Side-chain replacements in a minibinder against Rotatin

The target is Rotatin from Astrocoeniina.

Target sequence: MDDGINANGKRGKILSPAANCSFAVQPFIKKLGHEVEEIRVRALKNILFKLDHKLVCAVDLVHEKQLLINLLKWFNFSNPPLKSEVLRLLQILSKVGSFI

Starting binder sequence: MKKKEKKIKKELKEILKELSKVFKKYPDWRKKDDEKMIKEIAYVLYNVFSRYKDLFESEDSEDEDAIWMREQHEFLAKEIIKQ

Co-folded model of the target and the binder:
């Protein structure tokens, strides 16, 4: 198991290694804002799949400003698909952010 | 790094707290496809963006995210008025 960052800026042994988990999601965070709807949909499904299977942790995602921006952009597209899944992701992030 | 980074982290936390309050009001939102919750989330986000604009501002005037953010404030305001 990978070492994490402890409370003084480095985490101890936790399921969510900070830098590597966040880096693995970064390309999909960018794609959430893509012009092509199918690309946005696949990125959303990928991020949720990784969260649902604990491949990444929400704690590592709450610091990603671009993630929040791109989820908001989702609602500005005409008749956006998967609105409930976007809200589910926002709910996951909001629960973690309220406790940190 | 810079004071701006610390401020951004604090503002992200505040946004997430505001969202958490909205989701607590609508515990069955996924079952109901709740348009009222969607409108309330948009209203919360508009108010948060207005209070924490530094989170979404860029020093570069050509920054696509900064331009997009200004457009979203206008769009959200129109959606709220239209309702």
């Amino acid at each position: 198991m990978d070492d994490g960052i402890n409370a003084n800026g480095k985490r101890g042994k936790i399921l969510s290694p900070a830098a590597n988990c966040s880096f693995a999601v970064q390309p999909f965070i960018k794609k959430l804002g893509h012009e092509v709807e199918e690309i946005r949909v696949r990125a959303l499904k990928n991020i949720l799949f990784k969260l649902d299977h604990k491949l990444v942790c929400a704690v590592d995602l709450v610091h990603e400003k671009q993630l929040l921006i791109n989820l908001l952009k989702w609602f500005n597209f005409s008749n956006p698909p998967l609105k409930s899944e976007v809200l589910r992701l926002l709910q996951i992030l909001s629960k973690v952010g309220s406790f940190i | 790094m810079k004071k701006k980074e610390k401020k951004i982290k604090k503002e992200l936390k505040e946004i997430l707290k505001e969202l958490s309050k909205v989701f607590k009001k609508y515990p069955d939102w996924r079952k109901k496809d709740d348009e009222k919750m969607i409108k309330e989330i948009a209203y919360v986000l508009y108010n948060v963006f207005s209070r924490y604009k530094d989170l979404f501002e860029s020093e570069d005037s050509e920054d696509e995210d900064a331009i997009w953010m200004r457009e979203q404030h206008e769009f959200l305001a129109k959606e709220i008025i239209k309702q």

Every structure and binding outcome described here is a computational prediction, not a measurement.

Trial 1. With F23M, E57D and F75T, the binder is predicted to bind worse than the starting design, which remains the reference. Neither sequence can be placed reliably on the target, so contacts cannot explain the difference.

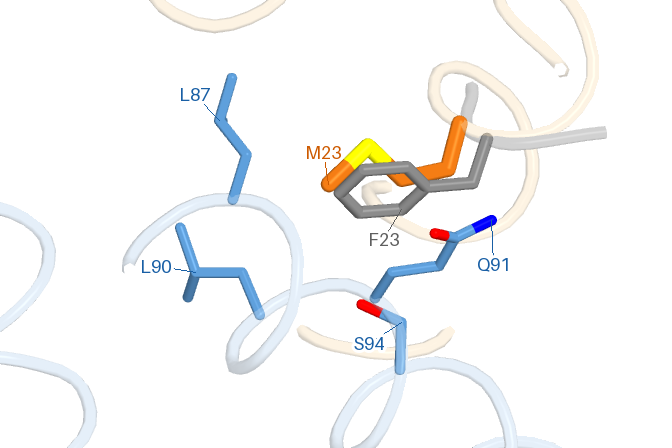
F23M beside target L87, L90, Q91 and S94, with the old side chain in gray, the new one in orange and target residues in blue. The close-ups each come from a single predicted structure, whose polar contacts are dashed; some don't hold up in repeat predictions, and the text doesn't count them.

Trial 2. M37Y, in binder helix 2, greatly improves predicted binding. The binder now adopts a defined position, with Y37 against target L87. An aromatic ring on a leucine is a plausible hydrophobic foothold, although the effect may also be indirect. This design becomes the reference.

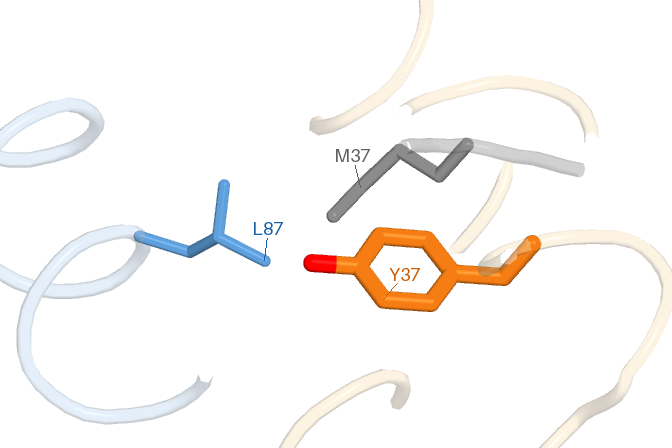
M37Y beside target L87.

Trial 3. K13M and I15F, both in helix 1, raise predicted affinity and are carried forward. Binder K13 lies against target I100 and hydrogen-bonds to its backbone, whereas the nonpolar M13 spreads over target V96, G97 and I100. Binder I15 rests on target L72, while F15 only grazes target L68. The binder shifts, bringing its L12 and L16 onto target V62. Better hydrophobic coverage may account for the gain, but neither replacement is tested alone.

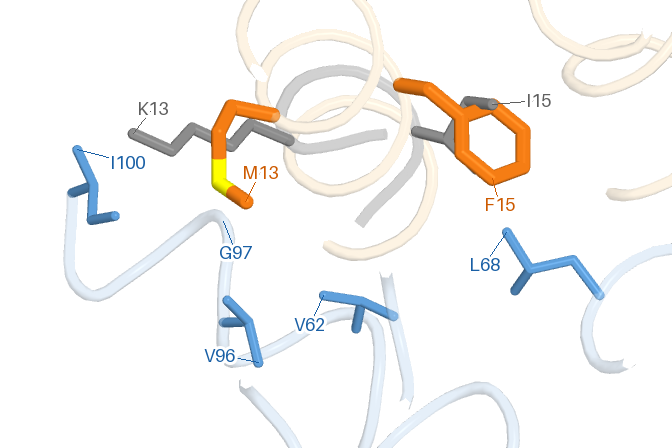
K13M and I15F near target V62, L68, V96, G97 and I100, with the old binder laid onto the new pose.

Trial 4. Computed binding goes up with S20N, E35D and Y37V, and all three enter the reference. In helix 1, N20 keeps the contact with target S94 but lacks the serine's hydrogen bond to target S98. In helix 2, D35 preserves the salt bridge to target K83. Binder Y37 no longer has a stable partner at this stage, and neither does V37. These contacts do not explain the gain.

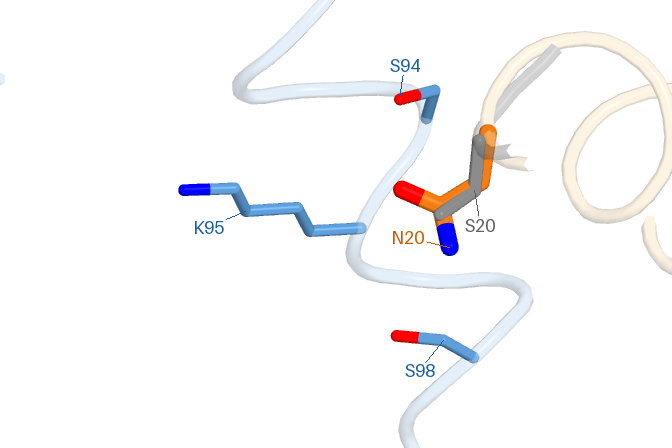
S20N beside target S94, K95 and S98.

Trial 5. The loop replacements I8F and D34P sharply reduce predicted binding and are dropped. Binder F8 meets target K65 more fully than the isoleucine does, and binder P34 brushes target S84 and L87. Elsewhere, binder L16 leaves target V96 and binder I38 leaves target S84. Proline may constrain the loop leading into helix 2, but the two effects cannot be separated.

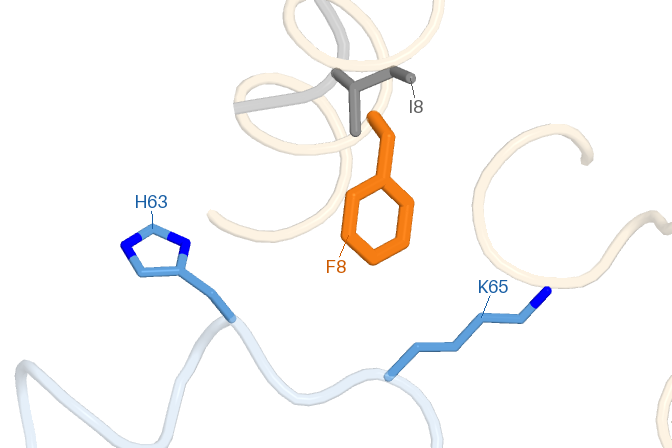
I8F beside target H63 and K65.

Trial 6. F49Q, in helix 2, is computed to be strongly unfavorable, so the reference stands. Binder F49 spans target I69 and L72, whereas glutamine reaches only L72. Because this replacement is made alone, it suggests that this aliphatic patch prefers a large nonpolar partner to a polar amide.

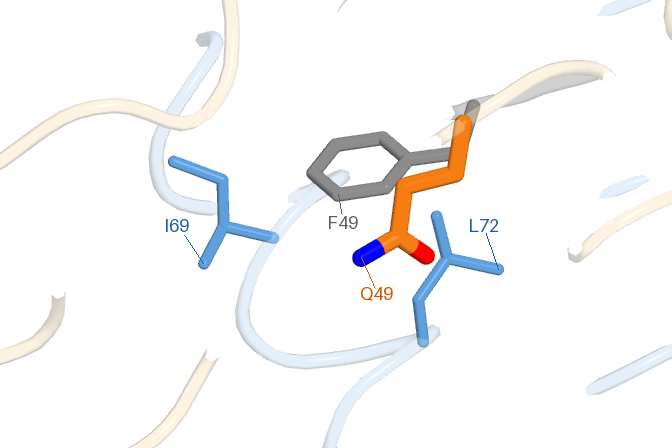
F49Q beside target I69 and L72.

Trial 7. Predicted affinity is lower with F23L, Y46I and M69E, and none is kept. In helix 1, F23 covers target L87, L90 and Q91, of which the smaller leucine retains only Q91. In helix 2, I46 hardly reaches target L72 and cannot make the tyrosine's hydrogen bonds to that residue's backbone and to target N76. In helix 3, E69 gives up the methionine's contacts with target I69, L72 and K73. Each replacement removes packing, so any could contribute.

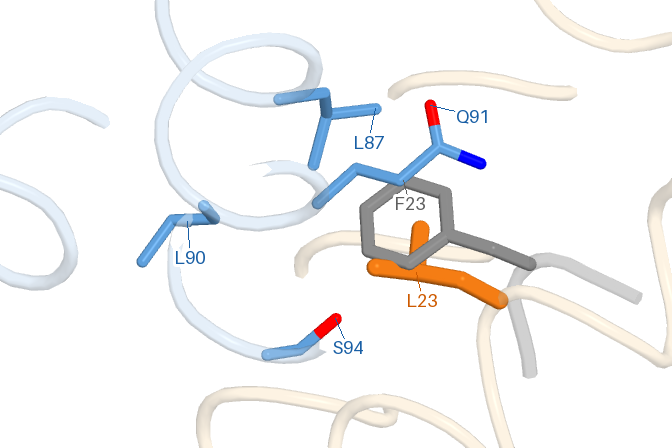
F23L beside target L87, L90, Q91 and S94.

Trial 8. K17R and E79K leave predicted binding essentially unchanged. R17, in helix 1, hydrogen-bonds to the backbone of target G97, which the lysine only skims. K79, in helix 3, bonds to the backbone of target N76, while binder Y46 loses its bond to that residue. Such surface hydrogen bonds may gain little over bonds to water. The reference is retained.

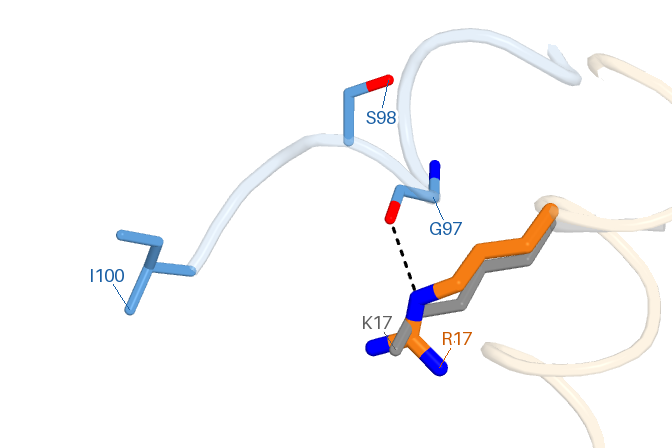
K17R beside target G97, S98 and I100.

Trial 9. The variant carrying F23Q, I41F and W68Q is predicted to bind much worse and is discarded. In the reference, binder F23 and I41 both lie on target L87, and binder W68 lies on target K73. The variant has no reliable placement at all. A polar residue at 23 or crowding at 41 could disrupt the hydrophobic cluster, though losing the tryptophan may also matter.

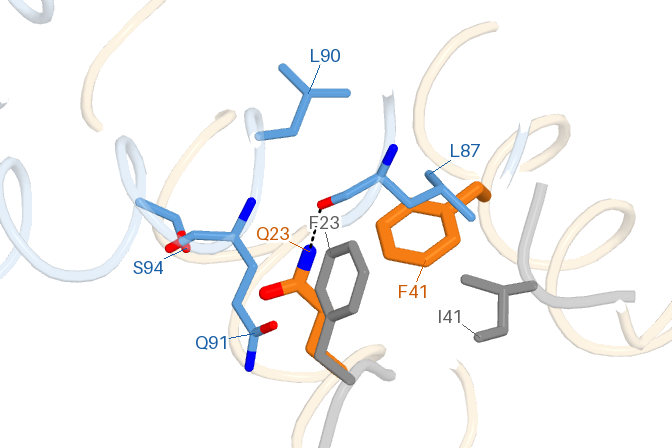
F23Q and I41F near target L87, L90, Q91 and S94.

Trial 10. E79K alone leaves computed binding about level and is not adopted. Neither glutamate nor lysine at this helix 3 position engages the target consistently here. Binder Y46 again loses its hydrogen bond to target N76, which suggests that this bond is dispensable.

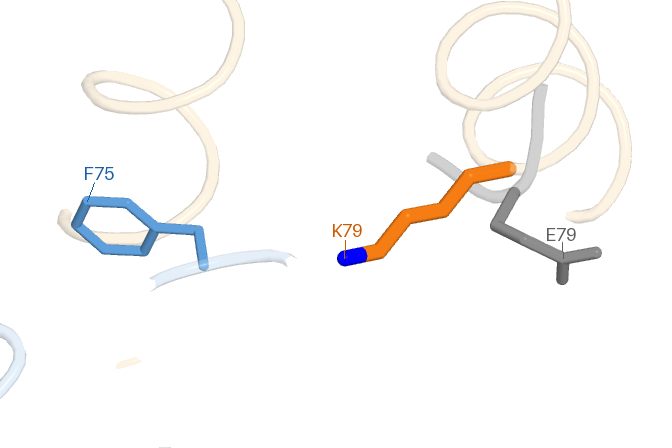
E79K near target F75.

Trial 11. With F49S, I67Y and W68E, computed binding goes down and the reference holds. The small, polar S49 of the binder loses target I69 and scarcely reaches target L72. In helix 3, E68 gives up the tryptophan's contact with target K73, and position 67 has no lasting contact either way. The result agrees with trial 6 without isolating position 49.

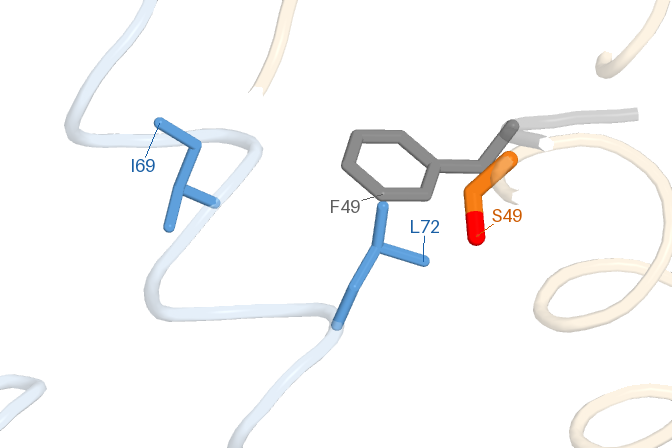
F49S beside target I69 and L72.

Trial 12. Predicted binding is improved by M13Y and L55Y, giving a new reference. Binder M13 now makes only glancing contacts, whereas Y13 settles on target G97 and F99 and hydrogen-bonds to the backbone of target F99 and I100. Y55, in helix 2, keeps the leucine's packing and backbone hydrogen bond with target K65. The more visible change is at position 13, but the binder also shifts, and the gain belongs to the pair.

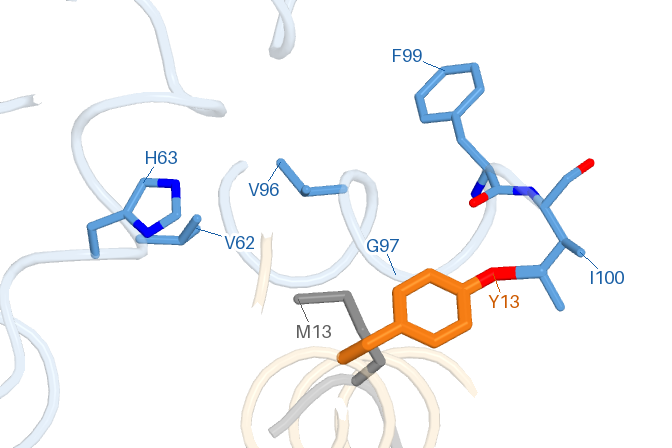
M13Y near target V62, H63, V96, G97, F99 and I100.

Trial 13. I8F with Y13F gives about the same predicted affinity, and the reference stays. Binder F8 extends from target H63 onto target V59, V62 and V96. Binder F13 remains on target G97 and F99 but loses the tyrosine's hydrogen bonds. The effects may cancel, or both may be small. Tolerance of F8 here points tentatively to D34P as the liability in trial 5.

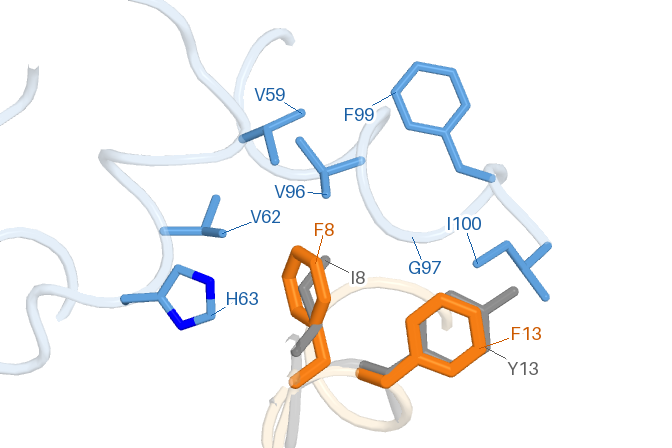
Y13F and I8F near target V59, V62, H63, V96, G97, F99 and I100.

Trial 14. K6E, Y13F and F49S together reduce predicted binding and are not kept. In the binder's opening loop, E6 loses the lysine's contact with target H63. The pose changes, and binder F13 moves to target H63, V96 and I100. Binder S49 again leaves target I69 and L72 largely uncovered, a likely contributor given trials 6 and 11.

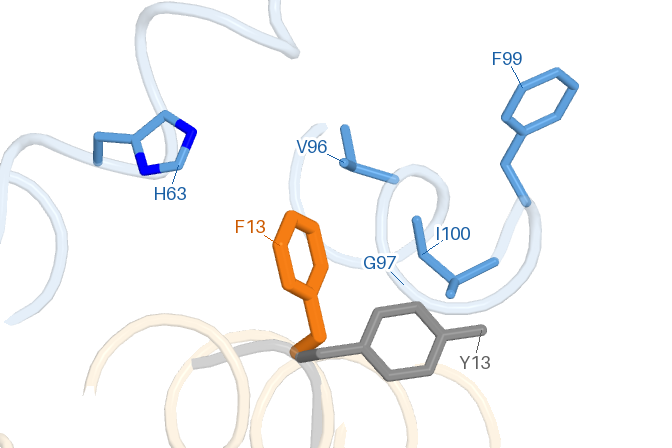
Y13F near target H63, V96, G97, F99 and I100.

Trial 15. For I38F, in helix 2, predicted affinity is much lower, and isoleucine is retained. Binder I38 fits against target K83, S84 and L87. Phenylalanine leaves target S84 and reaches target F75 and P80. The binder moves, pulling its I8 off target H63 and its L12 off target V62. The ring is probably too bulky to fit without displacing the rest of the interface.

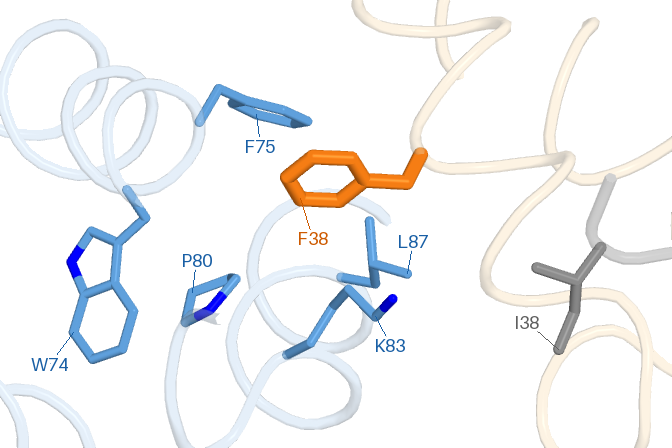
I38F near target W74, F75, P80, K83 and L87, with the old binder laid onto the new pose.

Trial 16. Q72I and E79K, both in helix 3, are computed to be highly unfavorable and are set aside. Neither original residue holds the target steadily; binder I72 merely grazes target I69, and binder K79 has no stable partner. The binder repositions, and its Y13 leaves target G97 and F99. Since E79K is neutral in an earlier reference, Q72I is the likelier cause, perhaps through altered helix packing.

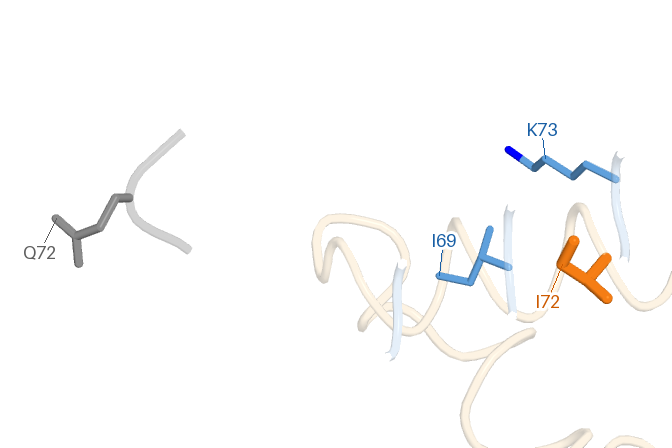
Q72I near target I69 and K73, with the old binder laid onto the new pose.

Trial 17. With W68E and I80Y, also in helix 3, computed binding goes down steeply and the reference stands. Neither position has a persistent target contact beforehand. Binder E68 gains a salt bridge to target K73, and binder Y80 brushes target F75, but the pose shifts and binder I8 and Y13 lose contacts. The original residues may support the binder's own fold, although the contacts do not establish this.

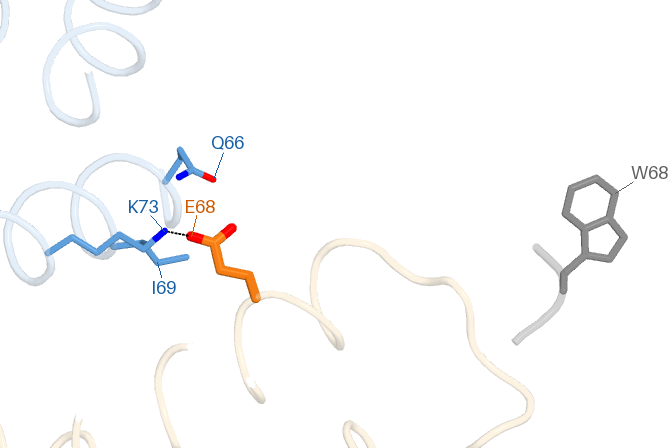
W68E near target Q66, I69 and K73, with the old binder laid onto the new pose.

Trial 18. Predicted binding is effectively unchanged by Y13F and E71D, which are not carried forward. In a shifted pose, binder F13 keeps only its contact with target G97, and position 71 in helix 3 remains without a steady partner. Together with trial 13, this suggests that the hydrogen bonds of binder Y13 add little.

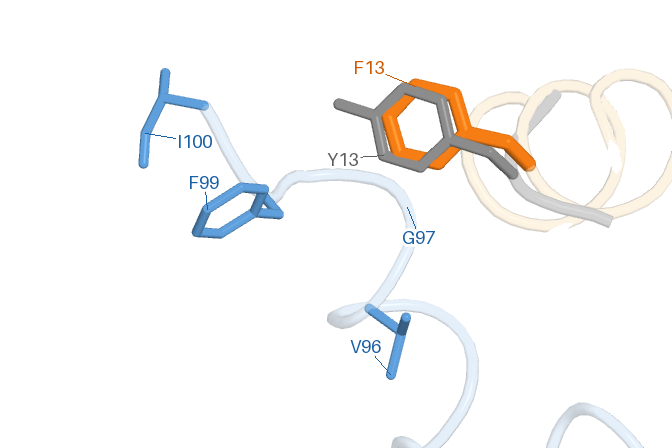
Y13F near target V96, G97, F99 and I100.

The best design is that of trial 12, which carries K13Y, I15F, S20N, E35D, M37V and L55Y relative to the start. It is predicted to bind far better than the starting design, and its interface is modelled with confidence.

Final binder sequence: MKKKEKKIKKELYEFLKELNKVFKKYPDWRKKDDDKVIKEIAYVLYNVFSRYKDYFESEDSEDEDAIWMREQHEFLAKEIIKQ

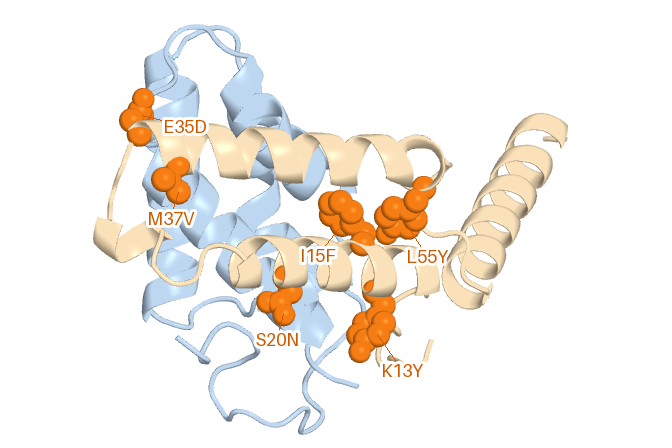
The final complex, with the target in pale blue, the binder in pale orange and side chains that differ from the start as orange spheres.

The predictions favor a binder that covers the target's helical surface with well-fitted nonpolar side chains from helices 1 and 2. The clearest evidence is for a large hydrophobic residue at binder position 49, over target I69 and L72, and a compact aliphatic one at 38, against target K83, S84 and L87. Binder F23, W29 and I41 complete the cluster around target L87, binder F15 and Y46 cover target L72, and binder L12 and L16 cover target V62. An aromatic residue at binder position 13 appears to suit the region around target G97, with or without a hydroxyl. Binder D35 and D60 pair with target K83 and K65, respectively, although the value of these salt bridges is not tested separately.

The predictions disfavor polar residues at binder position 49 and a bulky ring at 38. From combined replacements only, they also argue against losing the ring at 23, and against proline at 34, polar residues at 68 and isoleucine at 72. They favor preserving the existing packing over adding peripheral hydrogen bonds or salt bridges.